Target, a DUF2262 domain-containing protein from Eubacteriales: MIKFDEELELYTTEIDGVIFTWEEEPPKDAEEQAAEAAANYRERLPEIIAFMLPSLRQMYGEVTAEEAARKIGRPSIDLDAGQVSYCEQRFDDMHIFSFEFSGDDFQELDYLSIDG

Starting design, a 69-residue minibinder: MSFVQLLRRKAEEALAEGEEVDIKEFFREVAREYARMNGLDPDDEISQEFYKGLAKKLIVAGILGRKLQ

In silico complex, binder last:
């Protein structure tokens, strides 16, 4: 169920370990869209990890795909912006990772950033 | 110290002291402190909006938000 946090002015829900946020009122079918996105995220995770690995290796040294999958944590997905963020990553306590995507199955991934 | 580290530390301090805080003002003050620590303009609106967005992401992930209430 999508909840509104009045203090943050954000709508949020979590489906199968994937966090979703909306800054504006979600559409009527938002939970169905989120459920589909969560399933697509899980299916594409190996490719998402491969996309992230070069930057993770540059920052943290020897990193395997298995280690990255373990340490990036729950994604937070903003479907309207086409952005995934990792606020619970366990590589350090200094950074958030994020990237942009287009489409509904995460095939187009761009602009990985590591922000602190 | 990164902004993320500073935000987490300030949230932990507020919780340890039992403080009830206005979350929007809290994000603003942490971002201002971060800017001062790094020789930057604490009133720069572009930076303020960026760091408030980062703080919102952290709170949704359960790292900071509910602890400040």
């Amino acid at each position: 169920m999508i909840k509104f946090d009045e203090e943050l002015e954000l709508y949020t829900t979590e489906i199968d370990g994937v966090i979703f946020t909306w800054e504006e009122e979600p559409p009527k079918d938002a939970e169905e869209q989120a459920a589909e996105a969560a399933a697509n995220y899980r299916e594409r995770l190996p490719e998402i990890i491969a996309f992230m690995l070069p930057s993770l290796r540059q920052m943290y040294g020897e990193v395997t795909a298995e280690e990255a999958a373990r340490k990036i944590g729950r994604p937070s997905i903003d479907l309207d912006a086409g952005q995934v963020s990792y606020c619970e990553q366990r590589f350090d306590d200094m950074h958030i990772f994020s990237f942009e995507f287009s489409g509904d199955d995460f095939q187009e991934l761009d602009y990985l950033s590591i922000d602190g | 110290m990164s902004f993320v580290q500073l935000l987490r530390r300030k949230a932990e301090e507020a919780l340890a002291e039992g403080e009830e805080v206005d979350i929007k003002e809290f994000f603003r003050e942490v971002a201002r402190e971060y800017a001062r620590m790094n020789g930057l303009d604490p009133d720069d609106e572009i930076s303020q909006e960026f760091y408030k967005g980062l703080a919102k992401k952290l709170i949704v992930a359960g790292i900071l938000g509910r602890k400040l209430q």

The site spans several target strands and their loops. The binder's first helix meets target Asp93, Met94 and Ile96, its second lies by target Leu8 and Glu9, and its third reaches across the strands. All structures and binding outcomes here are computed predictions, not measurements.

## Round 1: Position 69

Q: Binder Gln69, the terminal residue, grazes target Glu7. What does Gln69→Ser do?

A: Predicted binding is essentially unchanged, so the starting design remains the running best. Serine also just brushes Glu7, suggesting that neither side chain contributes much.

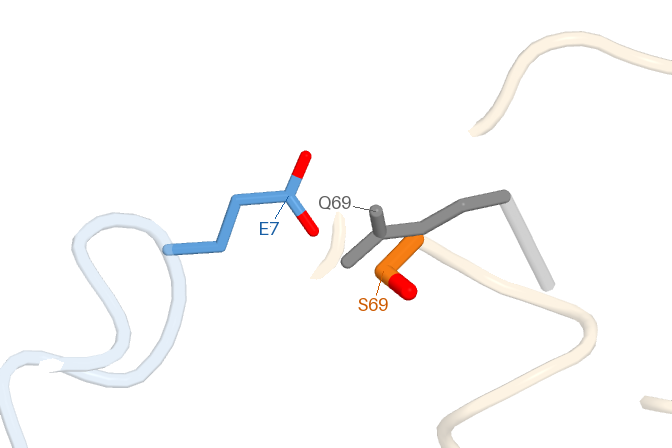
Gln69→Ser beside target Glu7, with the old side chain gray, the new one orange and target residues blue. Only one of the repeated predictions is pictured each time, with dashes for its possible hydrogen bonds; the description keeps to bonds found in a majority of the models.

## Round 2: Positions 8 and 51

Q: Binder Arg8, in helix 1, hydrogen-bonds to the backbone of target Asp93, while Tyr51, in helix 3, skims target Gly116. How does Arg8→Lys + Tyr51→Arg fare?

A: The pair is predicted to improve binding and joins the running best. Lys8 keeps the hydrogen bond, and Arg51 finds no lasting partner. Binder Lys24 gains packing on target Glu9, while binder Val60 loses target Thr21. These contacts offer no clear explanation, and neither substitution can be credited alone.

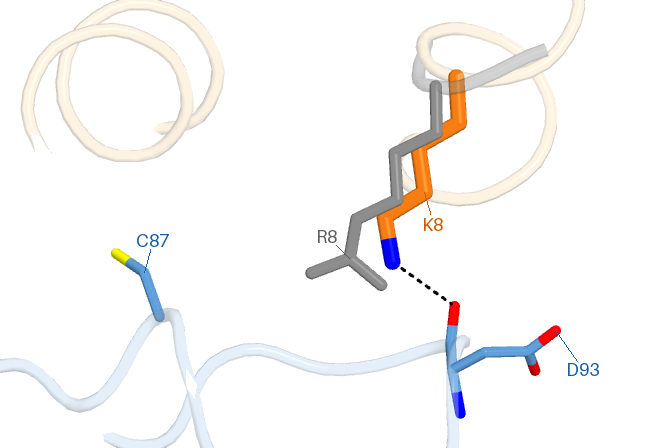
Arg8→Lys with target Cys87 and Asp93.

## Round 3: Position 59

Q: Binder Ile59, in helix 3, rests against target Leu8. What comes of Ile59→Val?

A: Predicted binding is improved, and Val59 is carried forward. It still meets Leu8. The smaller hydrophobic side chain may fit more comfortably, though the contacts do not show why.

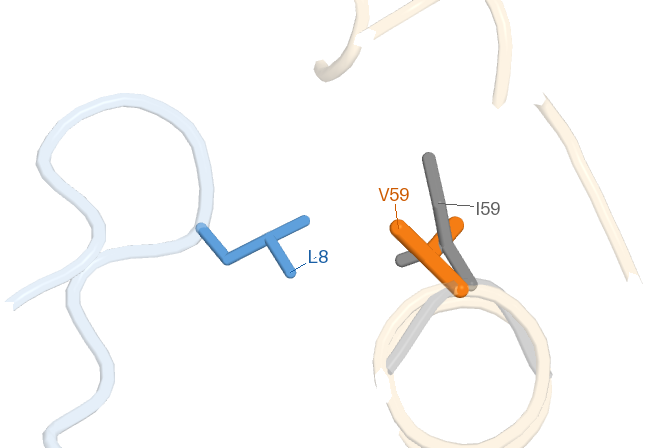
Ile59→Val beside target Leu8.

## Round 4: Positions 37 and 57

Q: Binder Met37, in helix 2, has no consistent target contact. Lys57, in helix 3, hydrogen-bonds to target Gln83 and Ser85 and lies against Ser85 and Cys87. What about Met37→Glu + Lys57→Tyr?

A: Predicted binding is sharply reduced, and the pair is dropped. The binder can no longer be placed reliably. A rigid ring may be unable to reproduce lysine's hydrogen bonds, but Glu37 could also be responsible.

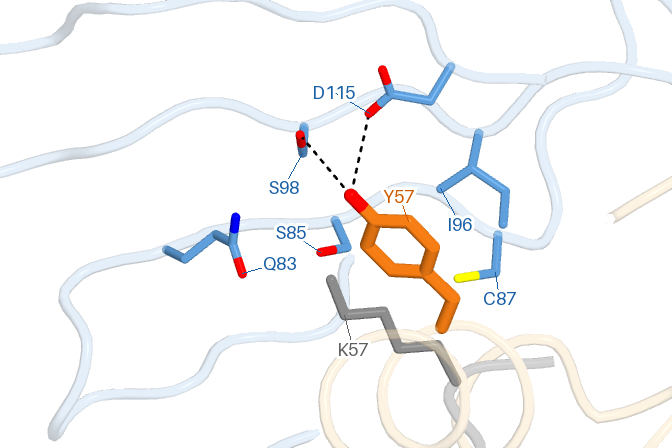
Lys57→Tyr near target Gln83, Ser85 and Cys87.

## Round 5: Position 54

Q: Binder Leu54, in helix 3, sits against target Ile96. How does Leu54→Tyr compare?

A: It is predicted to weaken binding greatly, so leucine stays. Tyrosine keeps the Ile96 contact and both touches and hydrogen-bonds to target Asp115, but binder Phe50 loses its contact with that aspartate. The larger ring may crowd its neighbor, at a cost the new bond cannot repay.

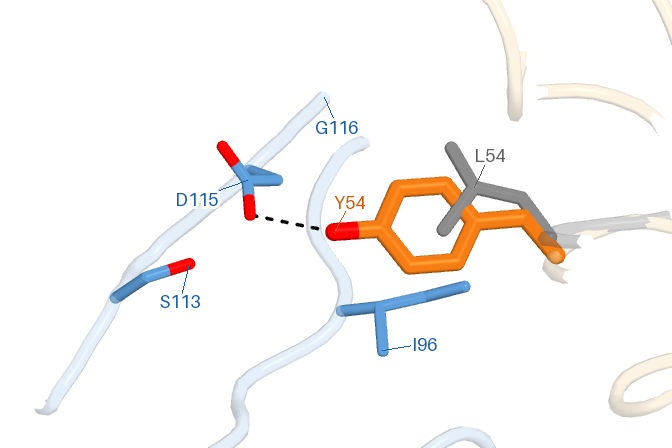
Leu54→Tyr with target Ile96 and Asp115.

## Round 6: Position 56

Q: Binder Lys56, in helix 3, hydrogen-bonds to the backbone of target Leu8 and leans on Leu8 and Leu10. What follows from Lys56→Pro?

A: Predicted binding is severely reduced, and the running best stands. The arrangement of the complex becomes uncertain. Proline lacks both lysine's reach and the backbone NH that a helix relies on, so it probably disrupts the contacts and the helix together.

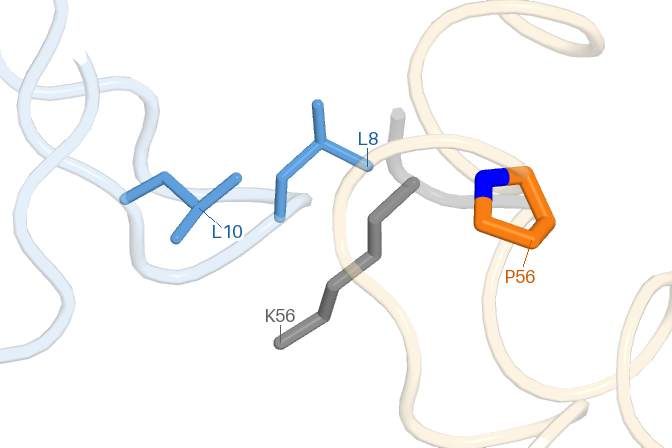
Lys56→Pro laid onto the earlier design's pose, beside target Leu8 and Leu10.

## Round 7: Positions 4 and 59

Q: Binder Val4, in helix 1, nestles against target Met94, Ile96 and Gly116, and binder Val59 touches target Leu8. What does Val4→Gln + Val59→Trp do?

A: The combination is predicted to impair binding heavily and is discarded. The binder docks differently: Gln4 hydrogen-bonds to the target backbone at Met94 and Asp115, while Trp59 leaves Leu8 for target Cys87, Met94 and Ile96. Tryptophan may be too bulky for the original fit, though the two effects cannot be separated here.

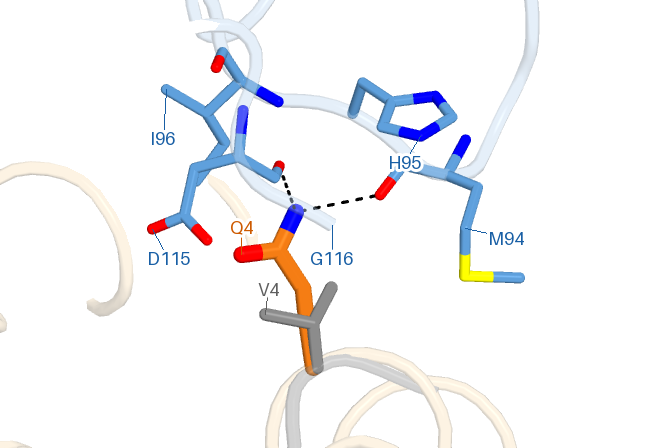
Val4→Gln with target Met94, Ile96 and Asp115, the old binder laid onto the new pose.

## Round 8: Positions 56 and 60

Q: Binder Lys56 engages target Leu8 and Leu10, and Val60, a helical turn away, touches target Thr12. How does Lys56→Pro + Val60→Ala fare?

A: Again predicted binding is greatly reduced, and neither substitution is kept. No dependable binding geometry emerges. Proline alone has the same effect, so we learn only that Ala60 does not rescue it.

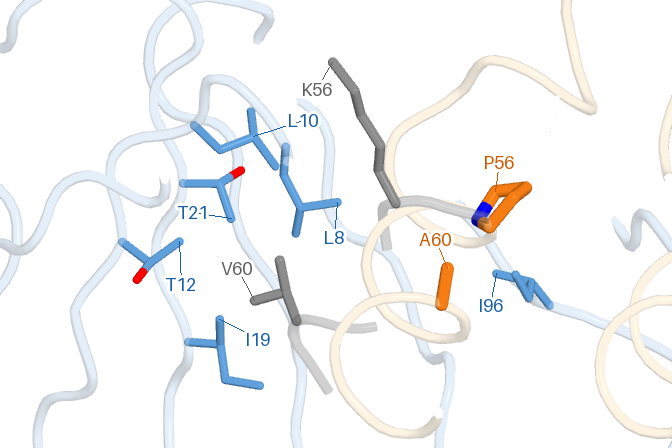
Lys56→Pro + Val60→Ala laid onto the earlier design's pose, near target Leu8, Leu10 and Thr12.

## Round 9: Position 3

Q: Binder Phe3, in helix 1, makes only glancing contact with target Gly116. What happens with Phe3→Arg?

A: The substitution is predicted to weaken binding drastically and is rejected. The binder's position becomes unclear, which so slight a contact does not explain. Perhaps the aromatic ring supports the binder's own fold.

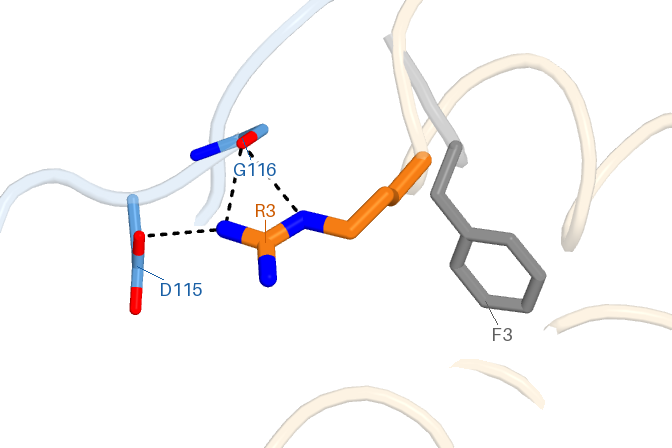
Phe3→Arg near target Asp115 and Gly116.

## Round 10: Position 4

Q: Binder Val4 lies against target Met94, Ile96 and Gly116. What does Val4→Gln do by itself?

A: Predicted binding is strongly reduced, so valine stays. Glutamine merely skims target Asp93 through Ile96. Binder Gln5 loses its hydrogen bond to Asp93, and binder Lys57 its packing on target Ser85 and Cys87. A new salt bridge from binder Lys56 to target Glu23 does not compensate. This patch seems to favor a compact, nonpolar side chain, and Gln4 could account for the round 7 result without Trp59.

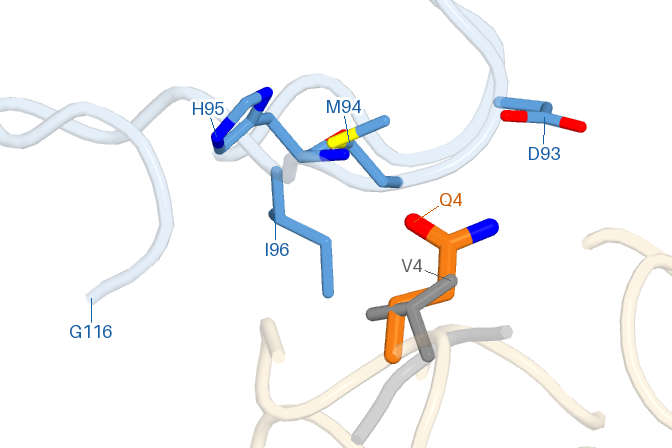
Val4→Gln with target Asp93, Met94, His95 and Ile96.

## Round 11: Position 69

Q: Binder Gln69 still only brushes target Glu7. What comes of Gln69→Tyr?

A: Tyrosine is predicted to strengthen binding substantially and enters the running best. It lies against target Asp5 and Glu7 and hydrogen-bonds to Asp5. Binder Ile23 also gains contact with target Leu8, and binder Leu58 with target Cys87. A broad ring tipped with a hydroxyl probably anchors this acidic edge in a way that glutamine and serine cannot.

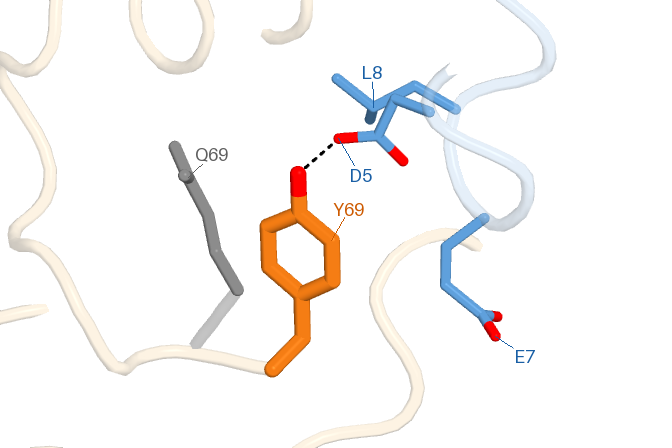
Gln69→Tyr with target Asp5, Glu7 and Leu8.

## Round 12: Positions 23 and 69

Q: Binder Ile23, in helix 2, contacts target Glu7 and Leu8, while binder Tyr69 engages target Asp5 and Glu7. How does Ile23→Val + Tyr69→Met compare?

A: Predicted binding is much reduced, leaving the running best in place. Both new side chains barely reach the target, and tyrosine's hydrogen bond is gone. Binder Arg66 forms salt bridges with Asp5 and Glu7, but these apparently cannot replace the close fit. Either substitution could be to blame.

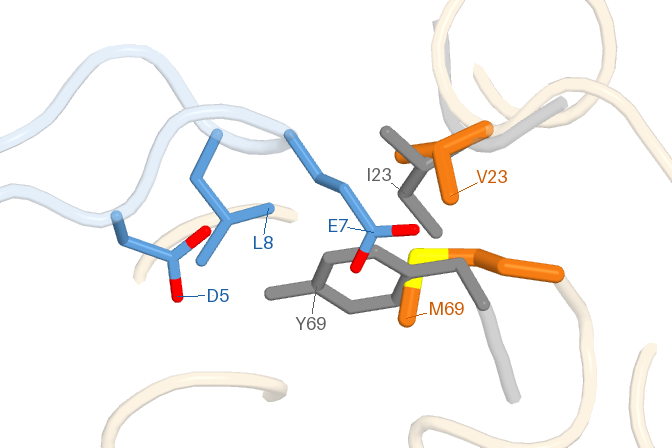
Ile23→Val + Tyr69→Met with target Asp5, Glu7 and Leu8.

## Round 13: Positions 23 and 63

Q: Binder Ile23 meets target Glu7 and Leu8, and Ile63, in the loop after helix 3, meets target Glu88. What about Ile23→Lys + Ile63→Arg?

A: Together they are predicted to impair binding severely, and both are dropped. Lys23 forms a salt bridge with Glu7 but gives up Leu8, while Arg63 simply rests on Glu88. Binder Tyr69 loses its packing on target Asp5 and Glu7. Charge pairing seems a poor trade for those contacts, although neither substitution is tested alone.

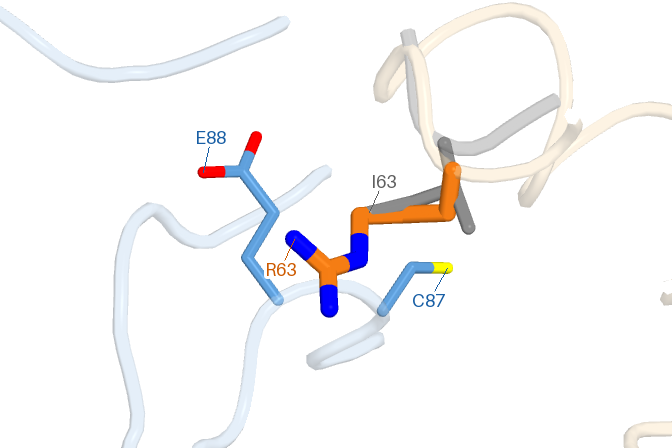
Ile63→Arg beside target Cys87 and Glu88.

## Round 14: Position 61

Q: Binder Ala61, in helix 3, touches target Glu88 and hydrogen-bonds through its backbone to target Arg74. What does Ala61→Glu do?

A: Predicted binding is reduced, so alanine stays. Glutamate keeps those contacts, reaches target Ile19, Ser76 and Cys87, and hydrogen-bonds to the Cys87 backbone. However, its negative charge sits close to Glu88, and binder Lys57 and Leu58 lose contact with Cys87. Repulsion and crowding likely outweigh the gains.

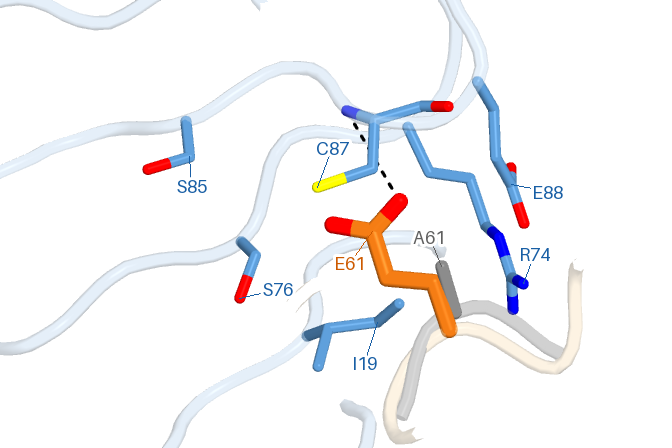
Ala61→Glu among target Arg74, Ser76, Cys87 and Glu88.

## Round 15: Position 3

Q: Binder Phe3 grazes target Gly116. How does Phe3→Tyr fare?

A: Predicted binding is about the same, and the running best keeps phenylalanine. Tyrosine makes the same faint contact. Set beside the arginine result, this suggests that the ring matters, perhaps within the binder itself.

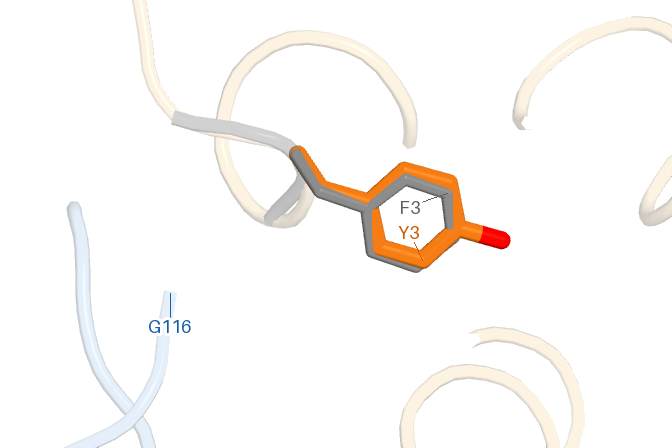
Phe3→Tyr beside target Gly116.

## Round 16: Position 57

Q: Binder Lys57 hydrogen-bonds to target Gln83 and Ser85 and lies along Ser85 and Cys87. What follows from Lys57→Asn?

A: Asparagine is predicted to weaken binding markedly and is not kept. It retains only the Cys87 contact, and binder Ile63 loses target Glu88. Although polar, asparagine is probably too short to make lysine's hydrogen bonds.

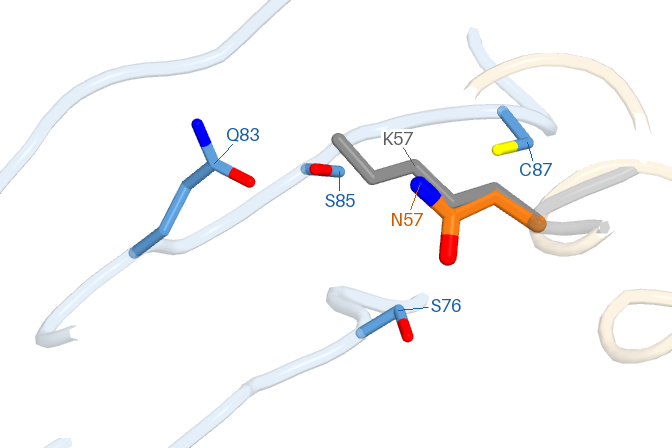
Lys57→Asn with target Gln83, Ser85 and Cys87.

## Round 17: Positions 5 and 58

Q: Binder Gln5, in helix 1, hydrogen-bonds to target Asp93 and touches Asp93 and Met94. Binder Leu58, in helix 3, contacts target Cys87 and Ile96. What comes of Gln5→Ala + Leu58→Phe?

A: Predicted binding is greatly reduced, so the running best holds. Ala5 loses the hydrogen bond and scarcely reaches the target. Phe58 keeps leucine's partners, but nearby contacts shift, with binder Val4 leaving target Ile96. The lost bond, the extra bulk or both may be responsible.

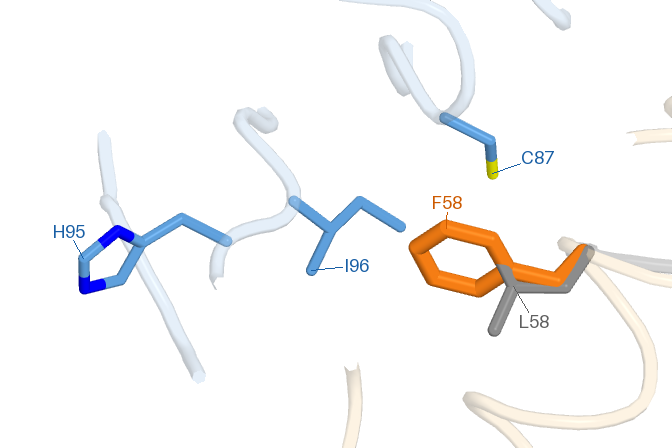
Leu58→Phe with target Cys87, His95 and Ile96.

## What this target wants

The best design overall comes from round 11 and carries Arg8→Lys + Tyr51→Arg + Ile59→Val + Gln69→Tyr. Its predicted binding is greatly improved over the start, and its interface is modeled with confidence.

Final sequence: MSFVQLLKRKAEEALAEGEEVDIKEFFREVAREYARMNGLDPDDEISQEFRKGLAKKLVVAGILGRKLY

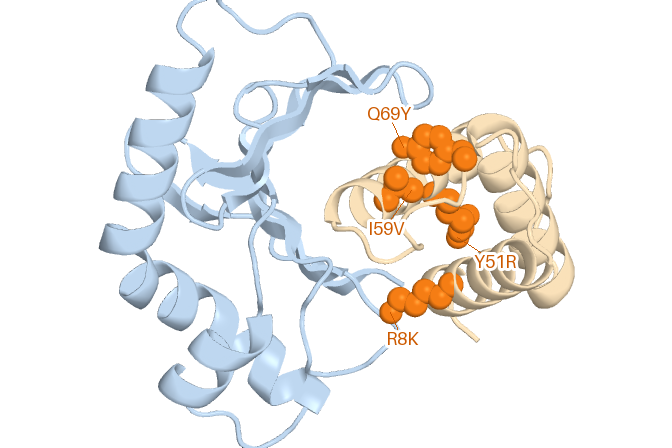
The final complex, with the target pale blue, the binder pale orange and side chains that differ from the start as orange spheres.

The predictions favor modestly sized hydrophobic side chains at the center of the interface: binder Val4, Leu54 and Leu58 around target Ile96, and binder Ile23 and Val59, alongside Phe27, against target Leu8. The evidence for positions 23 and 58 comes only from paired substitutions.

Around these, they favor polar groups with enough reach. Binder Lys57 bonds to target Gln83 and Ser85, binder Lys56 to the target's Leu8 backbone, and binder Gln5 to target Asp93. Tyrosine at binder position 69, combining packing with a hydrogen bond to target Asp5, gives the largest predicted gain. Binder position 3 appears to prefer an aromatic ring.

The predictions argue against proline at binder position 56, glutamine at 4, tyrosine at 54, a short side chain at 57 and a negative charge at 61, next to target Glu88. On this surface, a new hydrogen bond or salt bridge tends not to help when existing packing is lost along the way.